An arginine, followed along its loop by a tyrosine and a phenylalanine, is the landmark of this site on the Fels-1 Propage domain-containing protein from Photorhabdus. The site also takes in a helix, several strands and a loop rich in aspartates. The binder is a nanobody of 115 residues. Every structure and binding effect described here comes from computational prediction, and none has been measured.

The target sequence is: MKTKLIIASLFLLSFPTLATTKAANIFFPVKGVICDKKGKYCADQQGVSVKLTEKHLGKKAAEHLKNEIGDGKDIDFSSFTLSNGVHCENKERKCYKDRYFPRTEVNKEFTQKMYE

The starting nanobody is: EVQLVESGGGLVQAGESLRLSCAASGSKLYFTYYGWYRQPPGKQREGVAAITEDEYTSYAESVKGRFAISKANAKNTVYLQMNSLRPEDTAVYYCKVDNSNLTYWGQGTQVTVSS

Co-folded model of the target and the binder:
Amino acid sequence: MKTKLIIASLFLLSFPTLATTKAANIFFPVKGVICDKKGKYCADQQGVSVKLTEKHLGKKAAEHLKNEIGDGKDIDFSSFTLSNGVHCENKERKCYKDRYFPRTEVNKEFTQKMYE
Amino acid sequence: EVQLVESGGGLVQAGESLRLSCAASGSKLYFTYYGWYRQPPGKQREGVAAITEDEYTSYAESVKGRFAISKANAKNTVYLQMNSLRPEDTAVYYCKVDNSNLTYWGQGTQVTVSS
């Protein structure tokens, strides 16, 4: 009687979809600190930080960032865009969906984790 | 390290045109975003125009139809064509560029539009 089935063949189809939520490139090691593995930097309310980058992403990322900075003369450390497109402005204490203007769409999750 | 040099500012009469240039020099000149911003006398700096590496553009409402942003990738230069200038366009104009992790500002160029 009935040797059907066959349930095993379906379980391969869902594999890639269920794994996509893991290991975000962007994380908050503590409240008020954001790190971006793809962008290779960390920032806090004082801006993009070599020290925080070394602490949370390691010496290689920190050396890369330090070389990018050079003397730092023309750099605005308080304004930064993450690899997912989210843009944060420390002076406004807000993160936005993107870096365009006028500013219309606040990213509530990032704003809360960075500034609230 | 990236360095930005704006040029093309000056004194003009209302209704005239100016073209601003922002040339990037240094290493790692791969930018994802180019913007022009301005700071009018006694006011906060405000966005004027932006262009992305894939040529998407955006403009402040006050300049739409009069200003045009463009870029020349081979020259690592972004431009702002400013037509039909008005006294309220008087400001220091700054270019801004972003790479994957850092934001760079130019030193600014003065634009003065007399009536």
């Amino acid at each position: 009687m009935k040797t059907k089935l066959i349930i095993a063949s379906l379980f391969l189809l869902s594999f890639p979809t269920l794994a996509t939520t893991k290991a975000a490139n962007i994380f908050f090691p503590v409240k008020g600190v954001i790190c971006d593995k793809k962008g290779k930097y960390c920032a806090d309310q004082q801006g993009v930080s070599v020290k925080l980058t070394e602490k949370h992403l390691g010496k290689k990322a920190a050396e890369h960032l330090k070389n990018e900075i050079g003397d730092g003369k023309d750099i605005d450390f308080s304004s930064f865009t993450l690899s997912n497109g989210v843009h944060c402005e420390n002076k406004e204490r807000k993160c936005y969906k993107d870096r365009y203007f006028p500013r219309t769409e606040v990213n509530k999750e990032f704003t809360q984790k960075m500034y609230e | 390290e990236v360095q930005l040099v704006e040029s093309g500012g000056g004194l003009v009469q209302a209704g005239e045109s100016l073209r601003l240039s922002c040339a990037a020099s240094g290493s790692k000149l791969y930018f994802t975003y180019y913007g022009w911003y301005r700071q009018p006398p006694g006011k906060q700096r405000e966005g004027v125009a932006a262009i992305t590496e894939d040529e998407y553009t955006s403009y402040a409402e006050s300049v739409k139809g009069r200003f045009a942003i463009s870029k020349a990738n081979a020259k690592n230069t972004v431009y702002l064509q400013m037509n039909s200038l008005r006294p309220e366009d008087t400001a220091v104009y700054y270019c801004k560029v972003d790479n994957s992790n850092l934001t760079y500002w130019g030193q600014g160029t003065q634009v003065t539009v007399s009536s």

Residues are numbered sequentially along each chain, without an antibody numbering scheme. In each round a script mutates the incumbent, the best design so far, and only a predicted improvement is carried forward.

The binder's Tyr33, in the CDR1 loop, rests against the target's Arg99. Does Tyr33Gln tend to improve or spoil binding?

It is predicted to spoil it, so the starting design remains the incumbent. The variant cannot be placed on the target with confidence. An aromatic ring offers arginine a broad, electron-rich face, and in this setting glutamine probably fails to make up for its loss.

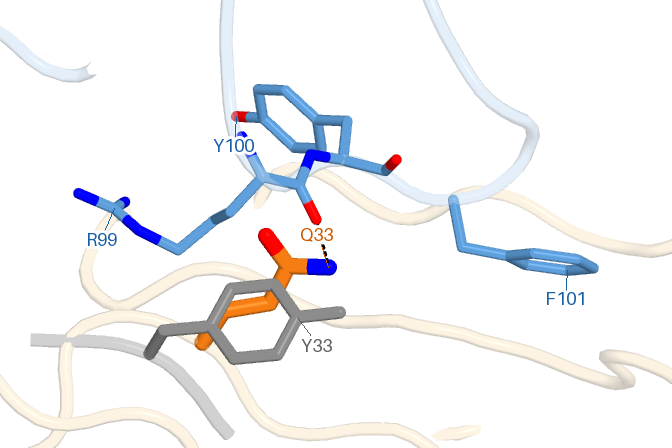
Tyr33Gln is shown with the old side chain in gray, the new one in orange, and the target's Arg99, Tyr100 and Phe101 in blue. Here and below, any dashes link polar atoms that lie close in one sampled model; some don't hold up in repeat predictions, and the text doesn't count them.

In CDR3, the binder's Thr103 lies against the target's Asp76, pairs with it backbone to backbone, and hydrogen-bonds to the backbone of the target's Ser79. What is the call on Thr103Lys: keep, cut, or indifferent?

Cut; predicted binding worsens sharply, and no reliable arrangement of the complex emerges. Threonine holds a hydroxyl close to the main chain and favors an extended backbone. A long, flexible lysine is likely a poor match for such close pairing.

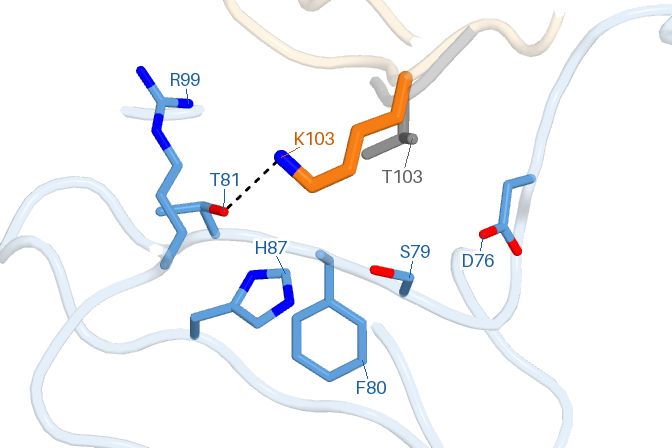
Thr103Lys appears with target residues including Asp76, Ser79 and Thr81.

The binder's Tyr104, also in CDR3, touches the target's Ile75 and hydrogen-bonds to the backbone of its Glu68. True or false: Tyr104Ile strengthens binding?

False; modelled binding gets weaker. How this variant sits is uncertain, but isoleucine is shorter and has no polar tip, so it presumably cannot span the target's loop and helix as tyrosine does.

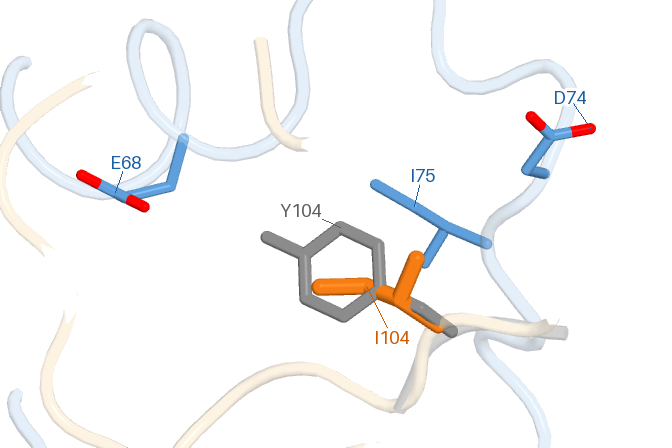
Tyr104Ile is drawn beside the target's Glu68, Asp74 and Ile75.

Say we put Tyr56Val into the binder's CDR2, replacing a ring that leans on the target's Tyr100. Gain, loss, or no real change?

No real change is predicted, and the incumbent stays. Valine finds no lasting contact with the target. Elsewhere, the binder's Leu4 gains a backbone hydrogen bond to the target's Asp74 and its Thr103 settles against the target's Ser79, while its Leu102 draws away from the target's Leu65, Ile69 and Ile75. Either the ring contributes little or these shifts offset its loss.

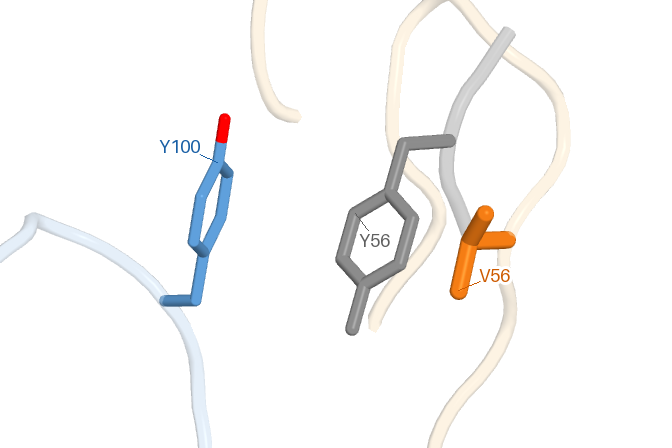
Tyr56Val is shown with the target's Tyr100.

The binder's Leu102, in CDR3, nestles among the target's Leu65, Glu68, Ile69 and Ile75. Would Leu102Lys improve binding or spoil it?

It spoils predicted binding badly and leaves no trustworthy model of the complex. Although lysine might seem a partner for that glutamate, the surroundings are mostly hydrophobic. Burying a charge there, and giving up leucine's fit, probably costs more than a salt bridge could repay.

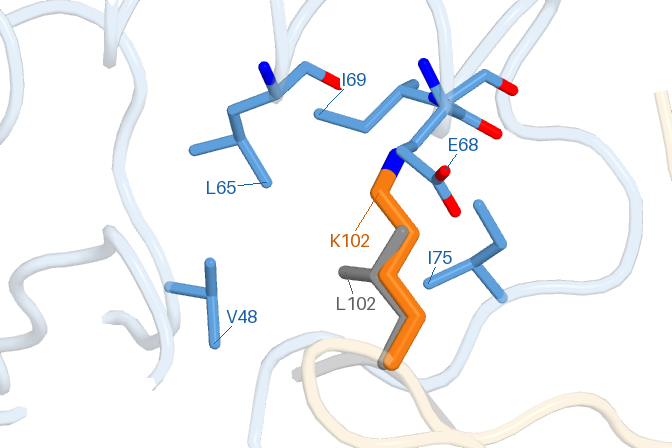
Leu102Lys, overlaid on the earlier design's pose, is shown among the target's Val48, Leu65, Glu68, Ile69 and Ile75.

Tyr104Thr puts a small hydroxyl-bearing residue where the binder's tyrosine reaches the target's Ile75 and Glu68 backbone. Keep, cut, or indifferent?

Cut; computed binding falls steeply, and the new contacts cannot be read reliably. Keeping a hydroxyl is apparently not enough: threonine carries it several ångströms closer to the main chain and offers far less surface for packing.

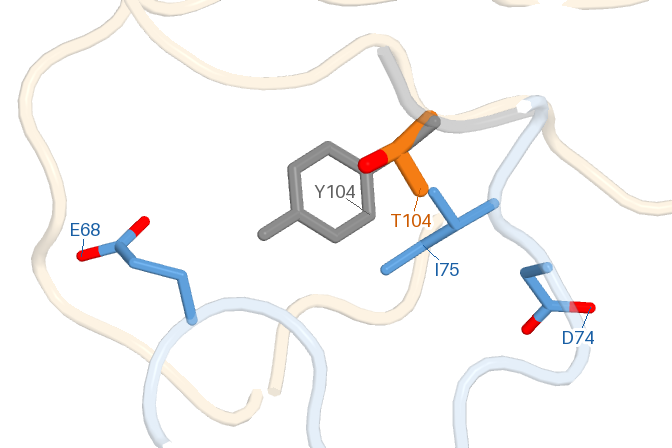
Tyr104Thr is seen with the target's Glu68, Asp74 and Ile75.

Tyr33Arg replaces the binder's ring beside the target's Arg99 with a positive charge. Is it true that this strengthens binding?

No; binding is predicted to be much weaker. The variant has no well-defined placement, but repulsion between the arginines may add to the cost of losing the ring.

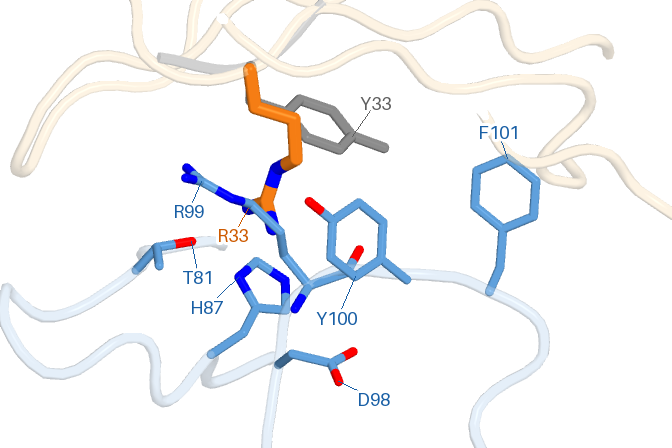
Tyr33Arg, superimposed on the earlier design's pose, appears with target residues including Asp98, Arg99, Tyr100 and Phe101.

Suppose the binder takes Tyr33Glu instead, putting a negative charge where tyrosine meets the target's Arg99. Gain, loss, or no real change?

A large predicted loss. With no dependable structure, there is no evidence that a salt bridge forms. Both charges fare worse here than neutral glutamine, which suggests that the cost of stripping water from a charged group matters more than its sign.

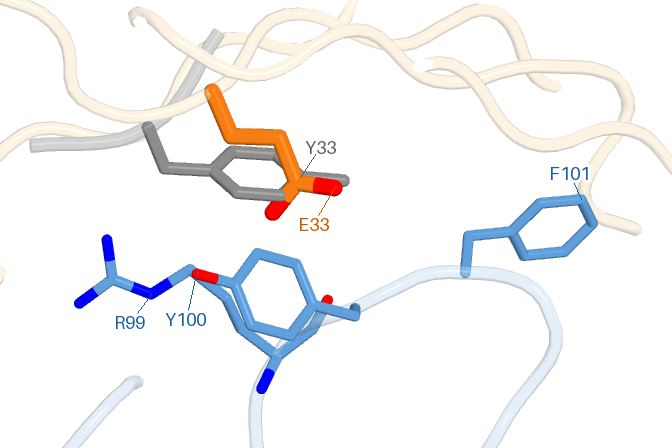
Tyr33Glu is pictured with the target's Arg99, Tyr100 and Phe101.

Leu102Ile shifts a single methyl branch in the binder side chain that touches the target's Leu65, Glu68, Ile69 and Ile75. Does that help binding or harm it?

It greatly harms predicted binding, and the docking becomes uncertain. Since isoleucine matches leucine in size and is also hydrophobic, shape is the likely issue. Branching next to the backbone may crowd the loop or keep the side chain from reaching into the target.

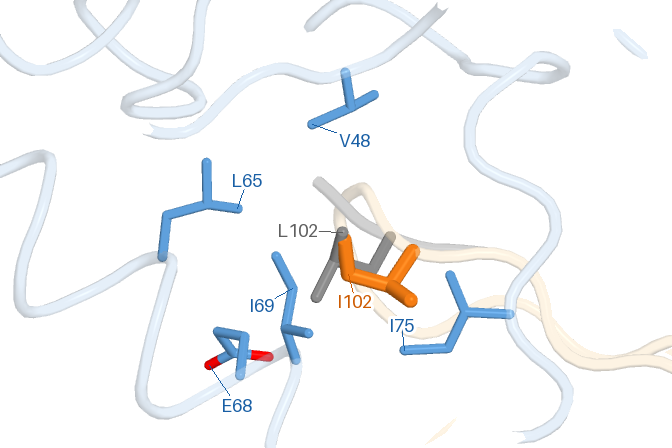
Leu102Ile is shown amid the target's Val48, Leu65, Glu68, Ile69 and Ile75.

The binder's Thr32, in CDR1, only grazes the target's Arg99. Is Thr32Tyr one to keep, one to cut, or a matter of indifference?

Keep; predicted binding improves, and this becomes the incumbent. The tyrosine itself still only brushes that arginine. New hydrogen bonds join the backbones of the binder's Leu4 and Asn99 to the target's Asp74 and Arg99, respectively, and the binder's Ser58 to the target's Phe101 backbone. Meanwhile the binder's Tyr37, Tyr56 and Leu102 lose their respective contacts with the target's Phe101, Tyr100 and Leu65. The benefit may be indirect, with the larger ring adjusting how the nanobody sits.

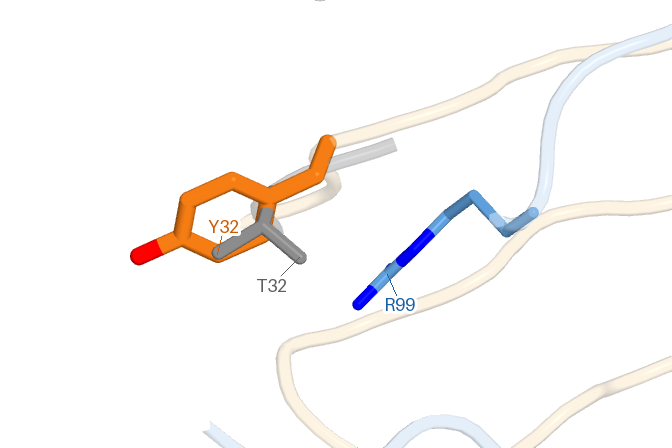
Thr32Tyr is drawn with the target's Arg99.

In this incumbent, the binder's Tyr104 lies along the target's Asp74 and Ile75. True or false: Tyr104Arg strengthens binding?

False; computed binding weakens. Arginine retains that packing, forms a salt bridge with the target's Asp74 and hydrogen-bonds to its Glu68 backbone, while the binder's Leu102 picks up the target's Ile69 and Ile75. However, the binder's Asn99 and Ser100 lose their backbone hydrogen bonds to the target's Arg99. Those losses, along with the cost of pinning down a flexible side chain, may outweigh the gains.

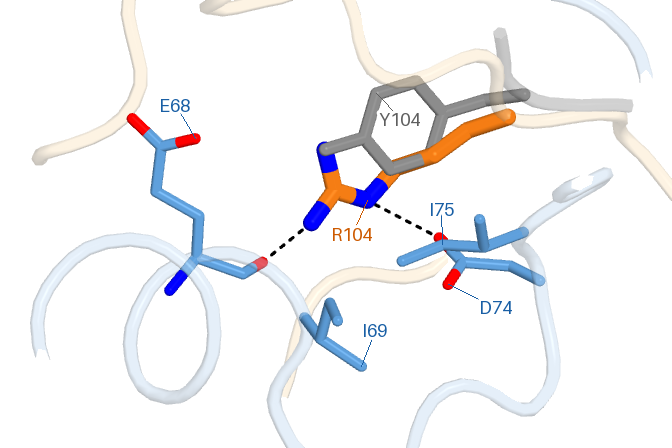
Tyr104Arg appears beside the target's Glu68, Ile69, Asp74 and Ile75.

Say we engineer Ser100Glu into the binder's CDR3, where the serine's backbone hydrogen-bonds to the target's Arg99. Gain, loss, or no real change?

A predicted gain, and the mutation joins Thr32Tyr in the incumbent. Glutamate makes the same backbone bond, so the contacts do not explain the result. Longer-range attraction to the arginine is plausible, though no salt bridge appears.

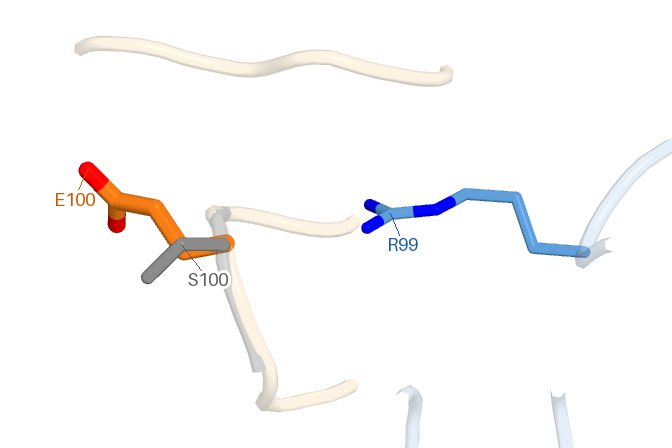
Ser100Glu is shown next to the target's Arg99.

The binder's Thr103 now fits against the target's Asp76 and Ser79, hydrogen-bonding to the backbone of each and to the serine's side chain. Does Thr103Gln tend to improve or spoil binding?

It is expected to spoil it severely. Glutamine keeps the backbone pairing and a hydrogen bond to the serine, but the snug packing goes. The binder also loses the backbone bonds from its Asn99 and Glu100 to the target's Arg99, and from its Asn101 to the target's Thr81. Its Leu102 and Tyr104 gain contacts with the target's helix, which suggests that the longer side chain pushes CDR3 out of position.

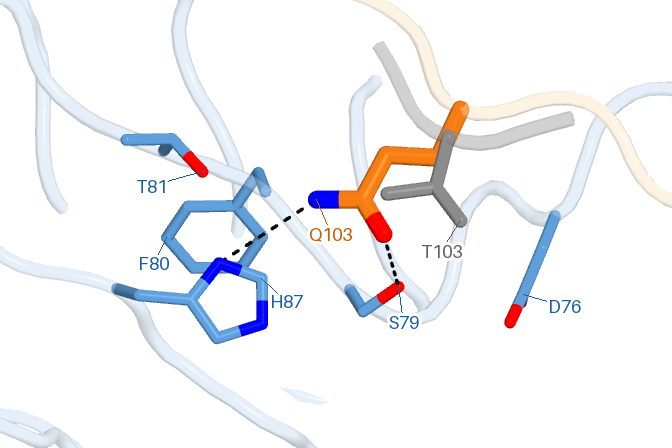
Thr103Gln is pictured with target residues including Asp76, Ser79 and Thr81.

The binder's Asn99, in CDR3, hydrogen-bonds to the target's Glu68 and, through its backbone, to the target's Arg99. What is the call on Asn99Leu: keep, cut, or indifferent?

Cut; modelled binding worsens. The backbone bond survives, but leucine's side chain cannot hydrogen-bond to the glutamate, which may loosen the loop. The binder's Asn101 and Leu102 also let go of the target's Thr81 backbone pairing and Val48 contact, respectively, and its Lys96 comes near the like-charged Arg103 of the target.

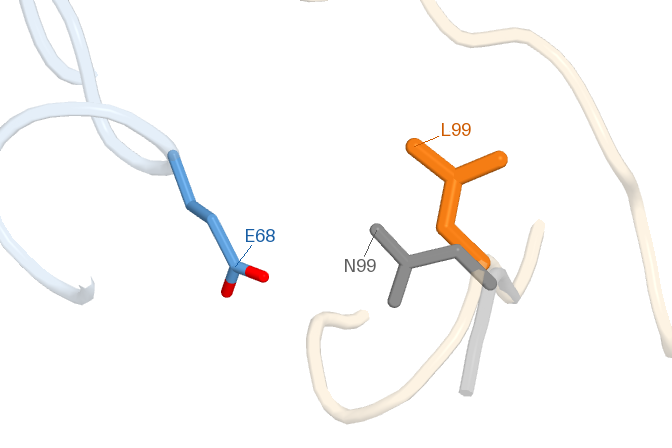
Asn99Leu is seen with the target's Glu68.

Thr103Gly removes the binder side chain that fits against the target's Asp76 and Ser79. True or false: this strengthens binding?

False; predicted binding is far weaker, and the complex has no convincing geometry. Glycine gives up both the hydroxyl and the packing, and probably makes the paired backbone too flexible. Being small does not seem sufficient here.

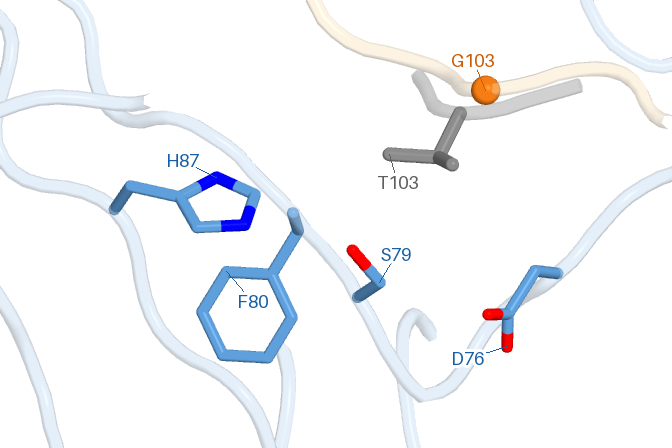
Thr103Gly is shown with the target's Asp76, Ser79, Phe80 and His87.

Suppose Tyr104Ile is made in the present incumbent, whose tyrosine rests on the target's Asp74 and Ile75. Gain, loss, or no real change?

A predicted loss, this time a large one, again without a reliable structure. The mutations adopted since the start do not rescue it. As with threonine, a short, branched side chain probably lacks the reach this position needs.

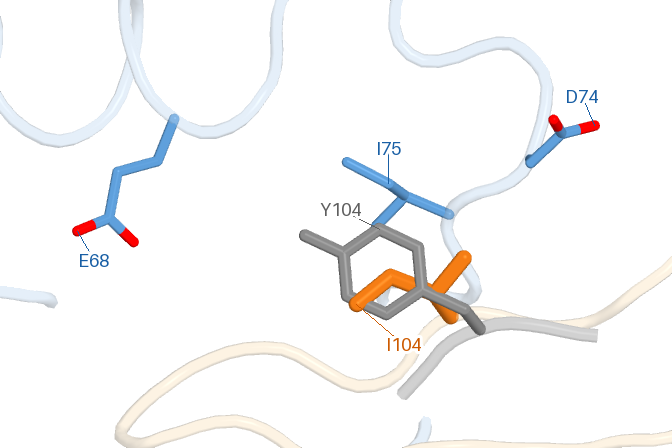
Tyr104Ile appears with the target's Glu68, Asp74 and Ile75.

The binder's Tyr59, in CDR2, has only a glancing contact with the target's Phe101. Does removing its hydroxyl through Tyr59Phe improve or spoil binding?

It seems to do neither in the prediction, so tyrosine stays. Phenylalanine is just as peripheral, and elsewhere the binder's Glu1 gains a hydrogen bond to the target's Asp71 backbone. The hydroxyl appears to matter little to the interface.

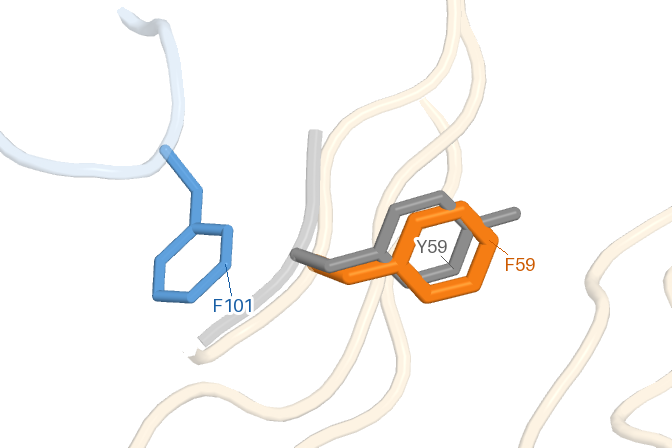
Tyr59Phe is drawn near the target's Phe101.

The binder's Asp98, in CDR3, forms a salt bridge with the target's Arg99 in the starting design and simply rests against it in the incumbent. Keep, cut, or indifferent on Asp98His?

Keep; computed binding improves, and the incumbent takes on the histidine. It lies against the same arginine, while the binder's Tyr33 gains contact with the target's Phe101 and its Lys96 approaches the target's Arg103, a potentially repulsive pairing. With the salt bridge already absent, a flat ring may suit the arginine better and be easier to bury than a carboxylate.

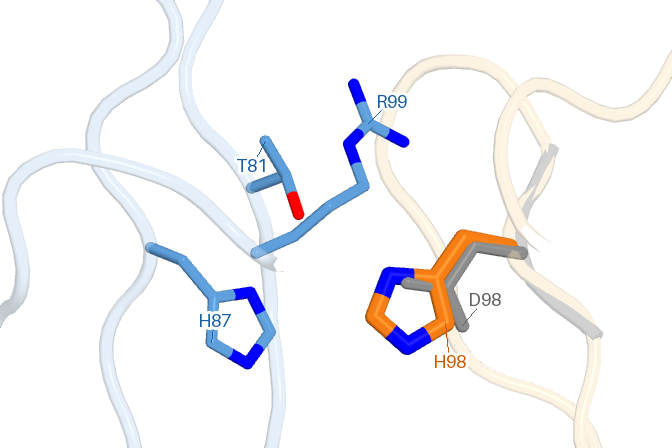
Asp98His is shown with the target's Thr81, His87 and Arg99.

The binder's Tyr33 now touches the target's Arg99, Tyr100 and Phe101. Its Asn101, in CDR3, leans on the target's Tyr41 and hydrogen-bonds to the target's Thr81 backbone through both main chain and side chain. True or false: Tyr33Gln and Asn101His together strengthen binding?

True; predicted binding improves, and both are carried forward. The binder's His101 keeps the Tyr41 contact and the backbone pairing, gives up the side-chain bond to Thr81, and now touches and hydrogen-bonds to the target's Glu68. The binder's Gln33 touches only the target's Tyr100, and its Ser58 loses the hydrogen bond to the target's Phe101. Histidine's reach to the helix is a tempting explanation, since Tyr33Gln alone fares worse in the starting design. Neither mutation is tested alone in this incumbent, however, so the credit belongs to the pair.

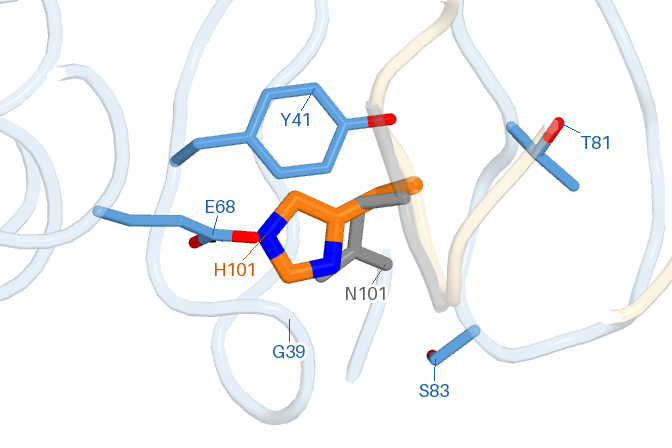
Asn101His appears with target residues including Tyr41, Glu68 and Thr81.

The best design overall carries Thr32Tyr, Tyr33Gln, Asp98His, Ser100Glu and Asn101His. It is predicted to bind far better than the starting nanobody, and its interface is modelled with confidence.

Its sequence is: EVQLVESGGGLVQAGESLRLSCAASGSKLYFYQYGWYRQPPGKQREGVAAITEDEYTSYAESVKGRFAISKANAKNTVYLQMNSLRPEDTAVYYCKVHNEHLTYWGQGTQVTVSS

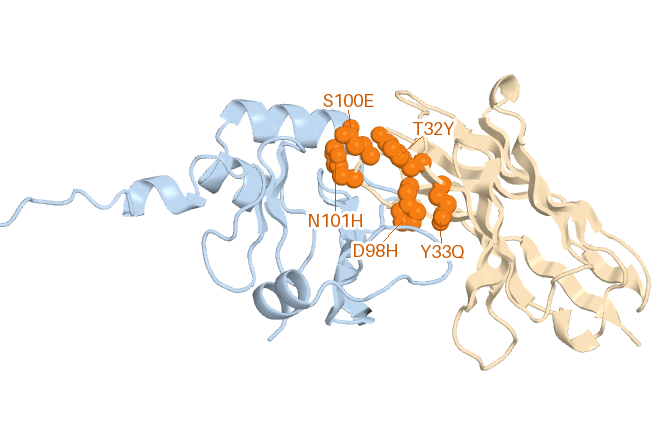
The whole final complex shows the target in pale blue and the binder in pale orange, with side chains that differ from the start as orange spheres.

What, then, does this target want from a binder?

The predictions favor an intact Leu102, Thr103 and Tyr104 in the binder's CDR3. Leucine supplies a particular hydrophobic shape against the target's Val48 and Glu68. Threonine combines backbone pairing to the target's Asp76 with a compact hydroxyl for its Ser79, and tyrosine lays a long, flat side chain along its Asp74 and Ile75. The binder's framework residues Leu4, Trp105 and Gln107 add hydrogen bonds to that acidic loop, though no round tests them.

Around the target's Arg99, the predictions favor tyrosine at binder position 32, histidine at 98 and glutamate at 100. Histidine at binder position 101, spanning the target's Tyr41, Glu68 and Thr81, is favored in company with glutamine at 33. Binder positions 56 and 59 tolerate the mutations tried without benefiting from them.

In the binder, the predictions argue against either charge at 33, leucine in place of the polar Asn99, lysine or even isoleucine at 102, a longer side chain or none at 103, and short, branched residues at 104. Arginine at 104 is disfavored too, despite its salt bridge, which suggests that preserving the close fit of CDR3 matters more here than matching the target's charges.